Engineer: The target is an SH3b domain-containing protein from Streptomyces.

Target sequence: MRSHLVGGLVAAGAALCGLAASPASAWTGSYVSSNSGYAYVRGAATTNSAIIGKAPNGRMVDMMCYKDGQWAQGNYWTNRWYYSTVQSNGTNNWIGFVHASLVAKPTRVPPC

Starting minibinder: DNSPEEVVRAVEEIIEEIEELAKRPGATIEDVFQIAHRISQRHGISASNMRRIFIALYRRISTARTSSEIVRRALEALRELLRRLRQ

A model of the two together, with the target as the first chain:
């Protein structure tokens, strides 16, 4: 009797598949994914440049080009930075450099 | 993807807004890219065409040191891009 909740779980599973396909969970482009929970959007490809924004994990990243700048440890050690438009808290997005290690599902982009 | 005319219209509007920006002191590199991004989105400019616009701007203005230099180089980059688009 309690195991017919398995049928309900299957239907819930189908509903969860539909919920998993919701716009936020179905985003297929690049996004912020940082072990520290966020990524800075910076004015230059360095860790001491102006901070334009602080993007929590999951924020959409639209990559424009790459620059190999300062070596830094994000999720991993690299000198690659992506000049990007990053989903902000408001109507204007943040535009600047994001350390490459903090961008999940990166796309191929030309050098800046 | 965009028609050439759509991209030309967007770039023309970006130029107009940068010319307005130039009338005020203190234009920044970020101001130029925010204008370019906002207008590109309004015109439904594709990701690849937005990259073209951003890279053209970046290569000219990233090393600019003054507001007047930022504006001048941005306009030069966009006018050159317009010439290429109209060919």

All structures and binding outcomes here come from computation, not from measurement.

The first mutant changes the binder's Ile55 to Tyr. In helix 3, the isoleucine rests against the target's Cys65 and Pro110. Is the mutant predicted to bind less well than the starting design?

Analyst: Yes, far less well. It has no reliably predicted pose, so its contacts are unknown. The larger ring may not fit where isoleucine does. The starting design remains our baseline.

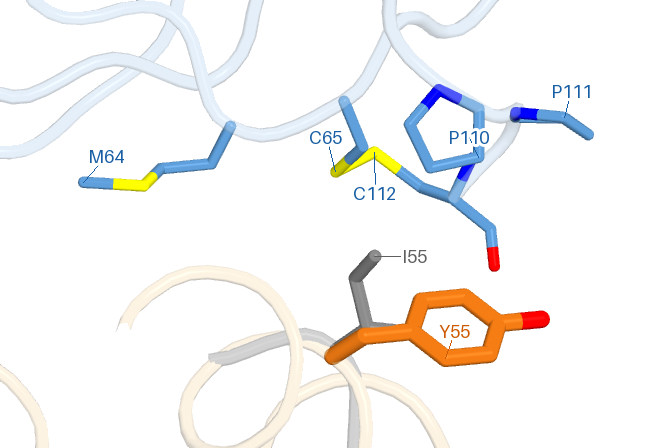
Ile55 to Tyr, overlaid on the earlier pose near the target's Cys65 and Pro110, with the old side chain gray, the new one orange and target residues blue. These views use one predicted model apiece and draw its polar contacts as dashes; a bond that most other predictions lack is treated as absent in the text.

Engineer: The binder's Gln34, in helix 2, touches the target's Asn92 and Ile95 and hydrogen-bonds to its Asn93 backbone. Does Gln34 to Phe tend to improve or spoil predicted binding?

Analyst: It spoils it badly, leaving the binder's placement uncertain. A phenylalanine side chain cannot form that hydrogen bond and may be too bulky beside the target's loop.

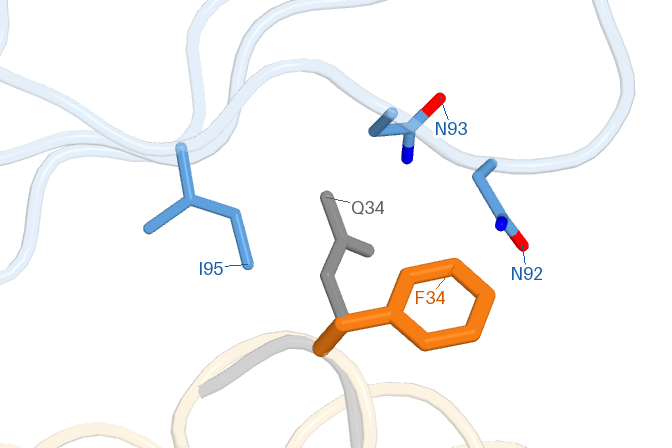
Gln34 to Phe, overlaid on the earlier pose near the target's Asn92, Asn93 and Ile95.

Engineer: The binder's Phe54, in helix 3, lies against the target's Met64. Does Phe54 to Ile strengthen modelled binding?

Analyst: No, it gets weaker, and no dependable pose emerges. Both residues are hydrophobic, so the ring's reach or flat shape probably matters.

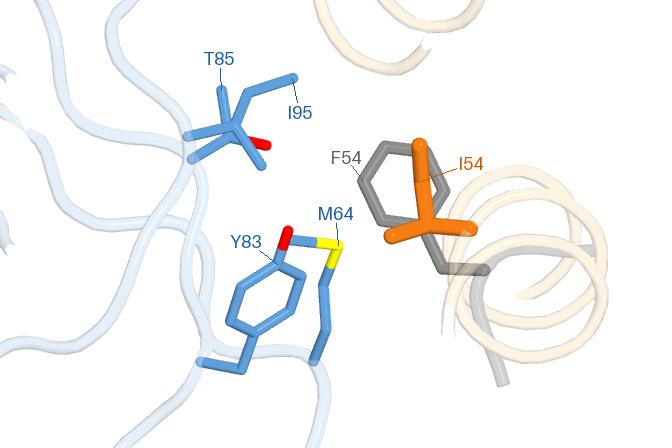
Phe54 to Ile, with the target's Met64, Tyr83, Thr85 and Ile95.

Engineer: The binder's Ala47, also in helix 3, has no consistent contact with the target. Is the Ala47 to Arg mutant expected to bind less well than the baseline?

Analyst: No, it is predicted to bind far better. The arginine leans on the target's Trp27 and forms a salt bridge with its Asp62. Elsewhere, the binder's Phe54 gains contact with the target's Tyr83, while the binder's Arg59 loses a hydrogen bond to the target's Pro111 backbone. The long, positive side chain likely helps by reaching an acidic group that alanine leaves unused. This mutant becomes the baseline.

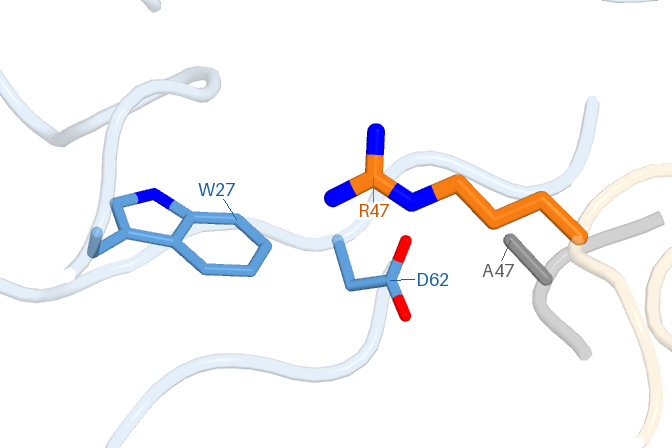
Ala47 to Arg, with the target's Trp27 and Asp62.

Engineer: With that arginine engaging the target's Trp27 and Asp62, does Arg47 to Ser improve or spoil computed binding?

Analyst: It spoils it. Serine only grazes the target's Asp62, and the salt bridge and tryptophan contact are gone. Polarity without length or charge seems insufficient, so Arg47 stays.

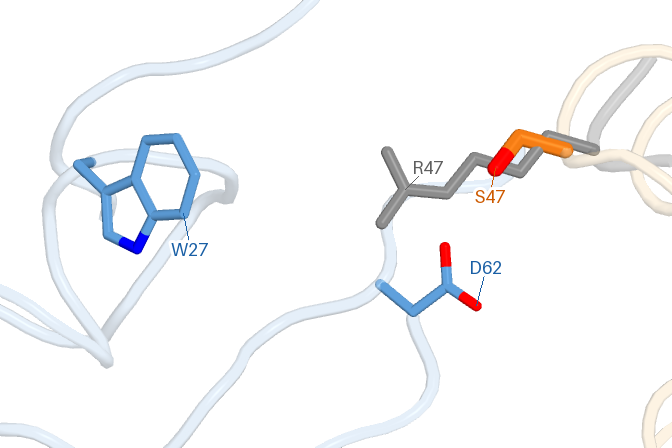
Arg47 to Ser, with the target's Trp27 and Asp62.

Engineer: In helix 2, the binder's Phe33 sits against Tyr83 and Ile95 on the target's strands. Does Phe33 to Tyr strengthen predicted binding?

Analyst: No, it gets much weaker. Tyrosine keeps both partners, and the binder's Phe54 picks up the target's Ile95. However, the binder's Met50 leaves the target's Met64, and the binder's Arg51 loses a hydrogen bond to the target's Thr107 and contact with its Val109. Accommodating the added hydroxyl may shift the binder enough to disturb helix 3.

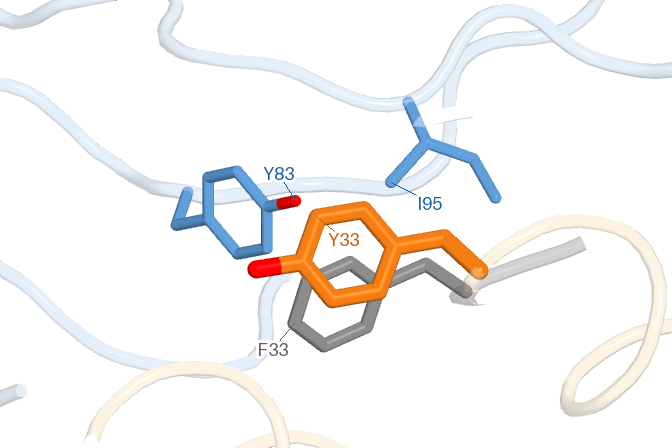
Phe33 to Tyr, with the target's Tyr83 and Ile95.

Engineer: The binder's Arg51, in helix 3, hydrogen-bonds to the target's Thr107 and Met63 backbone and touches its Met64 and Val109. Is the Arg51 to Pro mutant predicted to bind less well than the baseline?

Analyst: No, about as well. Proline keeps only the target's Met64, but hydrogen bonds appear from the binder's His37 to the target's Asp62, and from the binder's Arg59 to the target's Pro111 backbone. These may offset the losses, although proline usually strains a helix. The change is not carried forward.

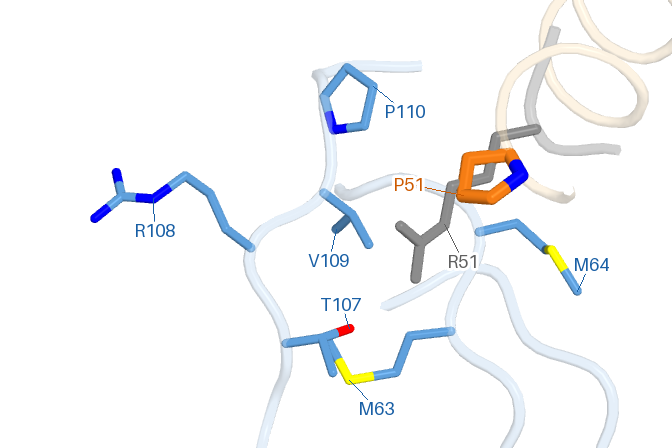
Arg51 to Pro, with the target's Met63, Met64, Thr107 and Val109.

Engineer: Back at the binder's Ile55, against the target's Cys65 and Pro110, does Ile55 to Leu tend to help or harm modelled binding?

Analyst: It tends to harm it. Leucine keeps the target's Pro110 but trades its Cys65 for Cys112. The binder's Arg59 regains its bond to the target's Pro111 backbone, while the binder's Phe54 loses the target's Tyr83. Together with the tyrosine result, this suggests a site that prefers isoleucine's particular shape.

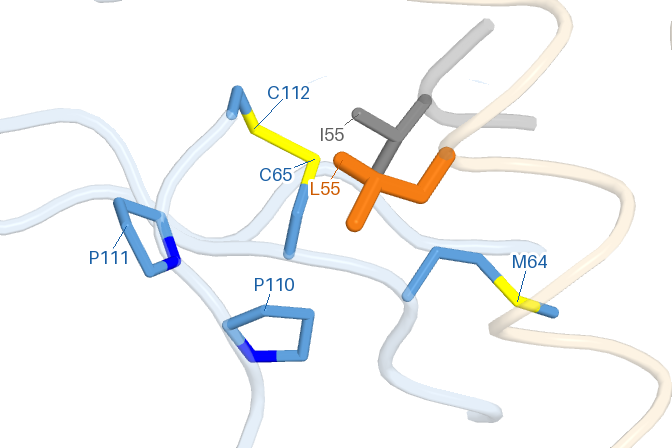
Ile55 to Leu, with the target's Cys65, Pro110 and Cys112.

Engineer: Further along helix 3, the binder's Ser62 makes no lasting contact with the target. Does Ser62 to Glu strengthen predicted binding?

Analyst: Yes, it does. Glutamate forms a salt bridge with the target's Lys67, the likely source of the gain. The binder's His37 and Phe54 also reach the target's Ile95, while the binder's Arg51 loses the target's Val109. The baseline now carries both Arg47 and Glu62.

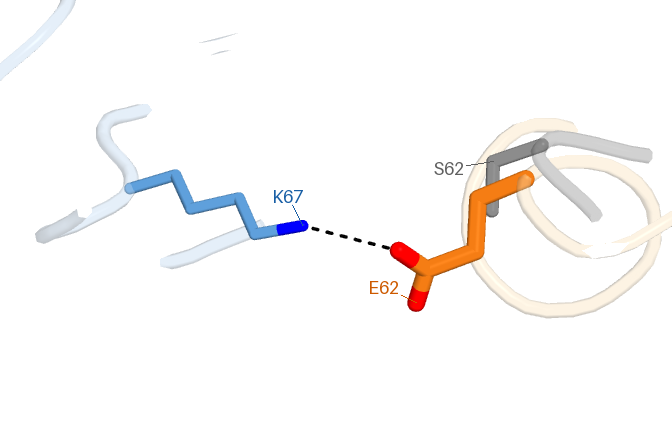
Ser62 to Glu, with the target's Lys67.

Engineer: The binder's Glu30, in helix 2, just brushes the target's Ile52 and Ile95. Is the Glu30 to Leu mutant expected to bind less well than this baseline?

Analyst: No, about equally well. Leucine settles against the target's Ile95, and the binder's Gln34, Phe54 and Tyr58 gain the target's Asn92, Thr85 and Tyr83, respectively. The binder's His37 loses the target's Ile95. The added contacts bring no clear predicted benefit, and Glu30 stays.

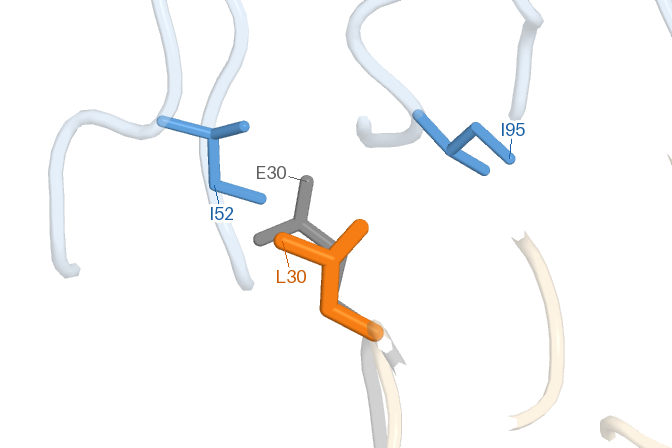
Glu30 to Leu, with the target's Ile52 and Ile95.

Engineer: The binder's Glu62 pairs with the target's Lys67. Does Glu62 to Lys improve or spoil computed binding?

Analyst: It spoils it severely. The new lysine finds no stable partner. The binder's His37 and Arg59 stop resting on the target's Ile95 and Cys112, respectively, though the binder's Arg51 regains the target's Val109. Replacing a salt bridge with two neighbouring positive charges probably explains the drop.

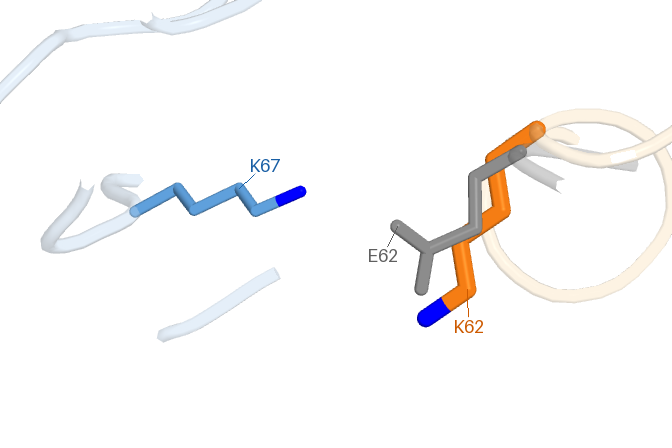
Glu62 to Lys, with the target's Lys67.

Engineer: The binder's Phe33 still meets the target's Tyr83 and Ile95. Does Phe33 to Leu strengthen modelled binding?

Analyst: No, it becomes far weaker. Leucine touches the same pair, and the binder's Tyr58 gains the target's Tyr83, so the contacts do not explain the loss. Since tyrosine also fares badly, the site may need an aromatic ring without a polar tip.

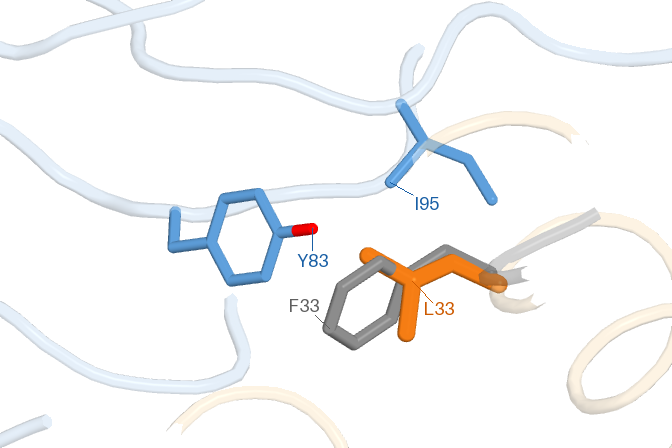
Phe33 to Leu, with the target's Tyr83 and Ile95.

Engineer: In helix 3, the binder's Met50 rests on the target's Met64. Is the Met50 to Phe mutant predicted to bind less well than the baseline?

Analyst: Yes, much less well. That contact persists, and the binder's Tyr58 adds the target's Tyr83, so the cause is not evident. Perhaps flexible methionine adapts to this surface in a way a rigid ring cannot.

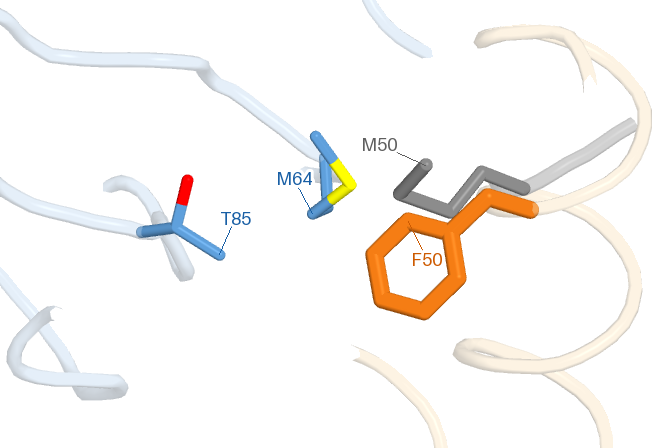
Met50 to Phe, with the target's Met64 and Thr85.

Engineer: The binder's His37, in helix 2, touches the target's Thr85 and Ile95. Does His37 to Asn tend to improve or spoil predicted binding?

Analyst: It tends to spoil it. Asparagine keeps the target's Ile95 but loses its Thr85, plausibly because the smaller side chain cannot span both.

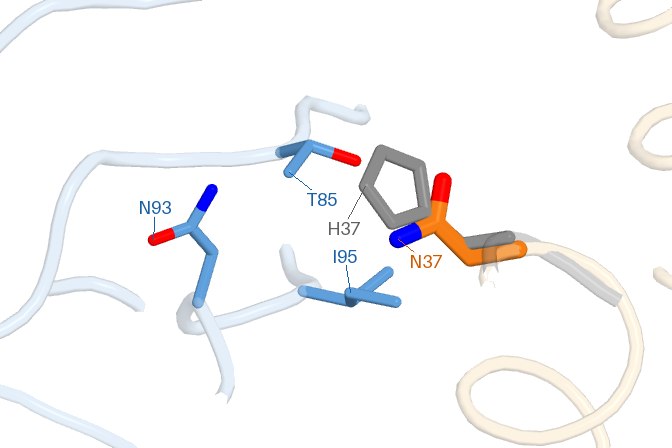
His37 to Asn, with the target's Thr85, Asn93 and Ile95.

Engineer: The binder's Arg51 now hydrogen-bonds to the target's Met63 backbone and lies against its Met64. Does Arg51 to Ala strengthen computed binding?

Analyst: No, it gets weaker. Alanine retains the target's Met64 but loses the hydrogen bond. Proline also loses that bond, without a clear cost on the earlier baseline, so it seems replaceable. The difference may be that no new bonds compensate in the alanine mutant.

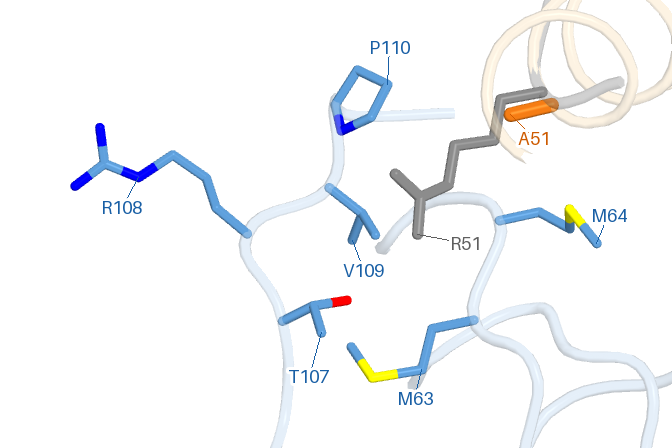
Arg51 to Ala, with the target's Met63, Met64, Thr107 and Val109.

Engineer: The binder's Phe54 sits among the target's Met64, Tyr83 and Ile95. Is the Phe54 to Glu mutant expected to bind less well than the baseline?

Analyst: Yes, far less well, and its position on the target is unresolved. Burying a charge among those largely nonpolar side chains is probably costly, as is losing the ring.

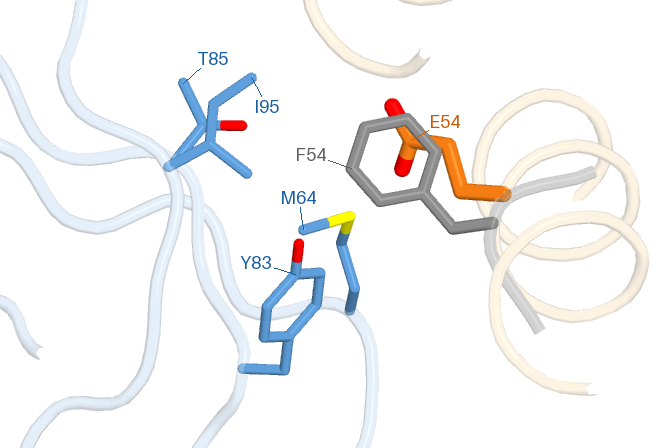
Phe54 to Glu, with the target's Met64, Tyr83, Thr85 and Ile95.

Engineer: Which design comes out best overall?

Analyst: The one combining Ala47 to Arg and Ser62 to Glu. It is predicted to bind far better than the starting design, and its interface is modelled with confidence.

Final sequence: DNSPEEVVRAVEEIIEEIEELAKRPGATIEDVFQIAHRISQRHGISRSNMRRIFIALYRRIETARTSSEIVRRALEALRELLRRLRQ

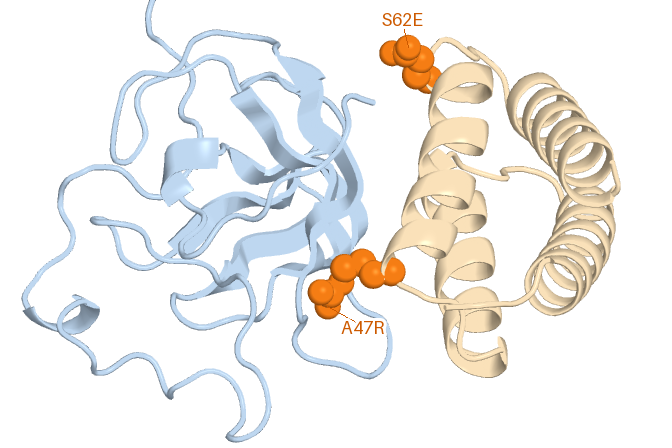
The whole final complex, with the target pale blue, the binder pale orange and the binder's Arg47 and Glu62 side chains as orange spheres.

Engineer: What does this target want from a binder?

Analyst: The predictions favor a closely fitted hydrophobic centre. That means phenylalanine at binder positions 33 and 54 against the target's Tyr83 and Ile95, with the latter ring also covering its Met64. They favor flexible methionine at 50 on the same Met64, and isoleucine at 55 against the target's Cys65 and Pro110.

Around that centre, they favor histidine at binder position 37 spanning the target's Thr85 and Ile95, and hydrogen-bonding side chains at 34 and 51 for the target's Asn93 and Met63 backbones, though proline is tolerated at 51. The binder's Tyr58 and Arg59 both meet the target's Cys112, but no mutant tests them.

The predicted gains come from complementary charges flanking the centre along helix 3: arginine at binder position 47 for the target's Asp62, and glutamate at binder position 62 for the target's Lys67. The predictions argue against shortening that arginine, reversing that glutamate's charge, placing a charge at 54, or adding rings at 34, 50 or 55. Even conservative changes at 33, 54 and 55 weaken modelled binding.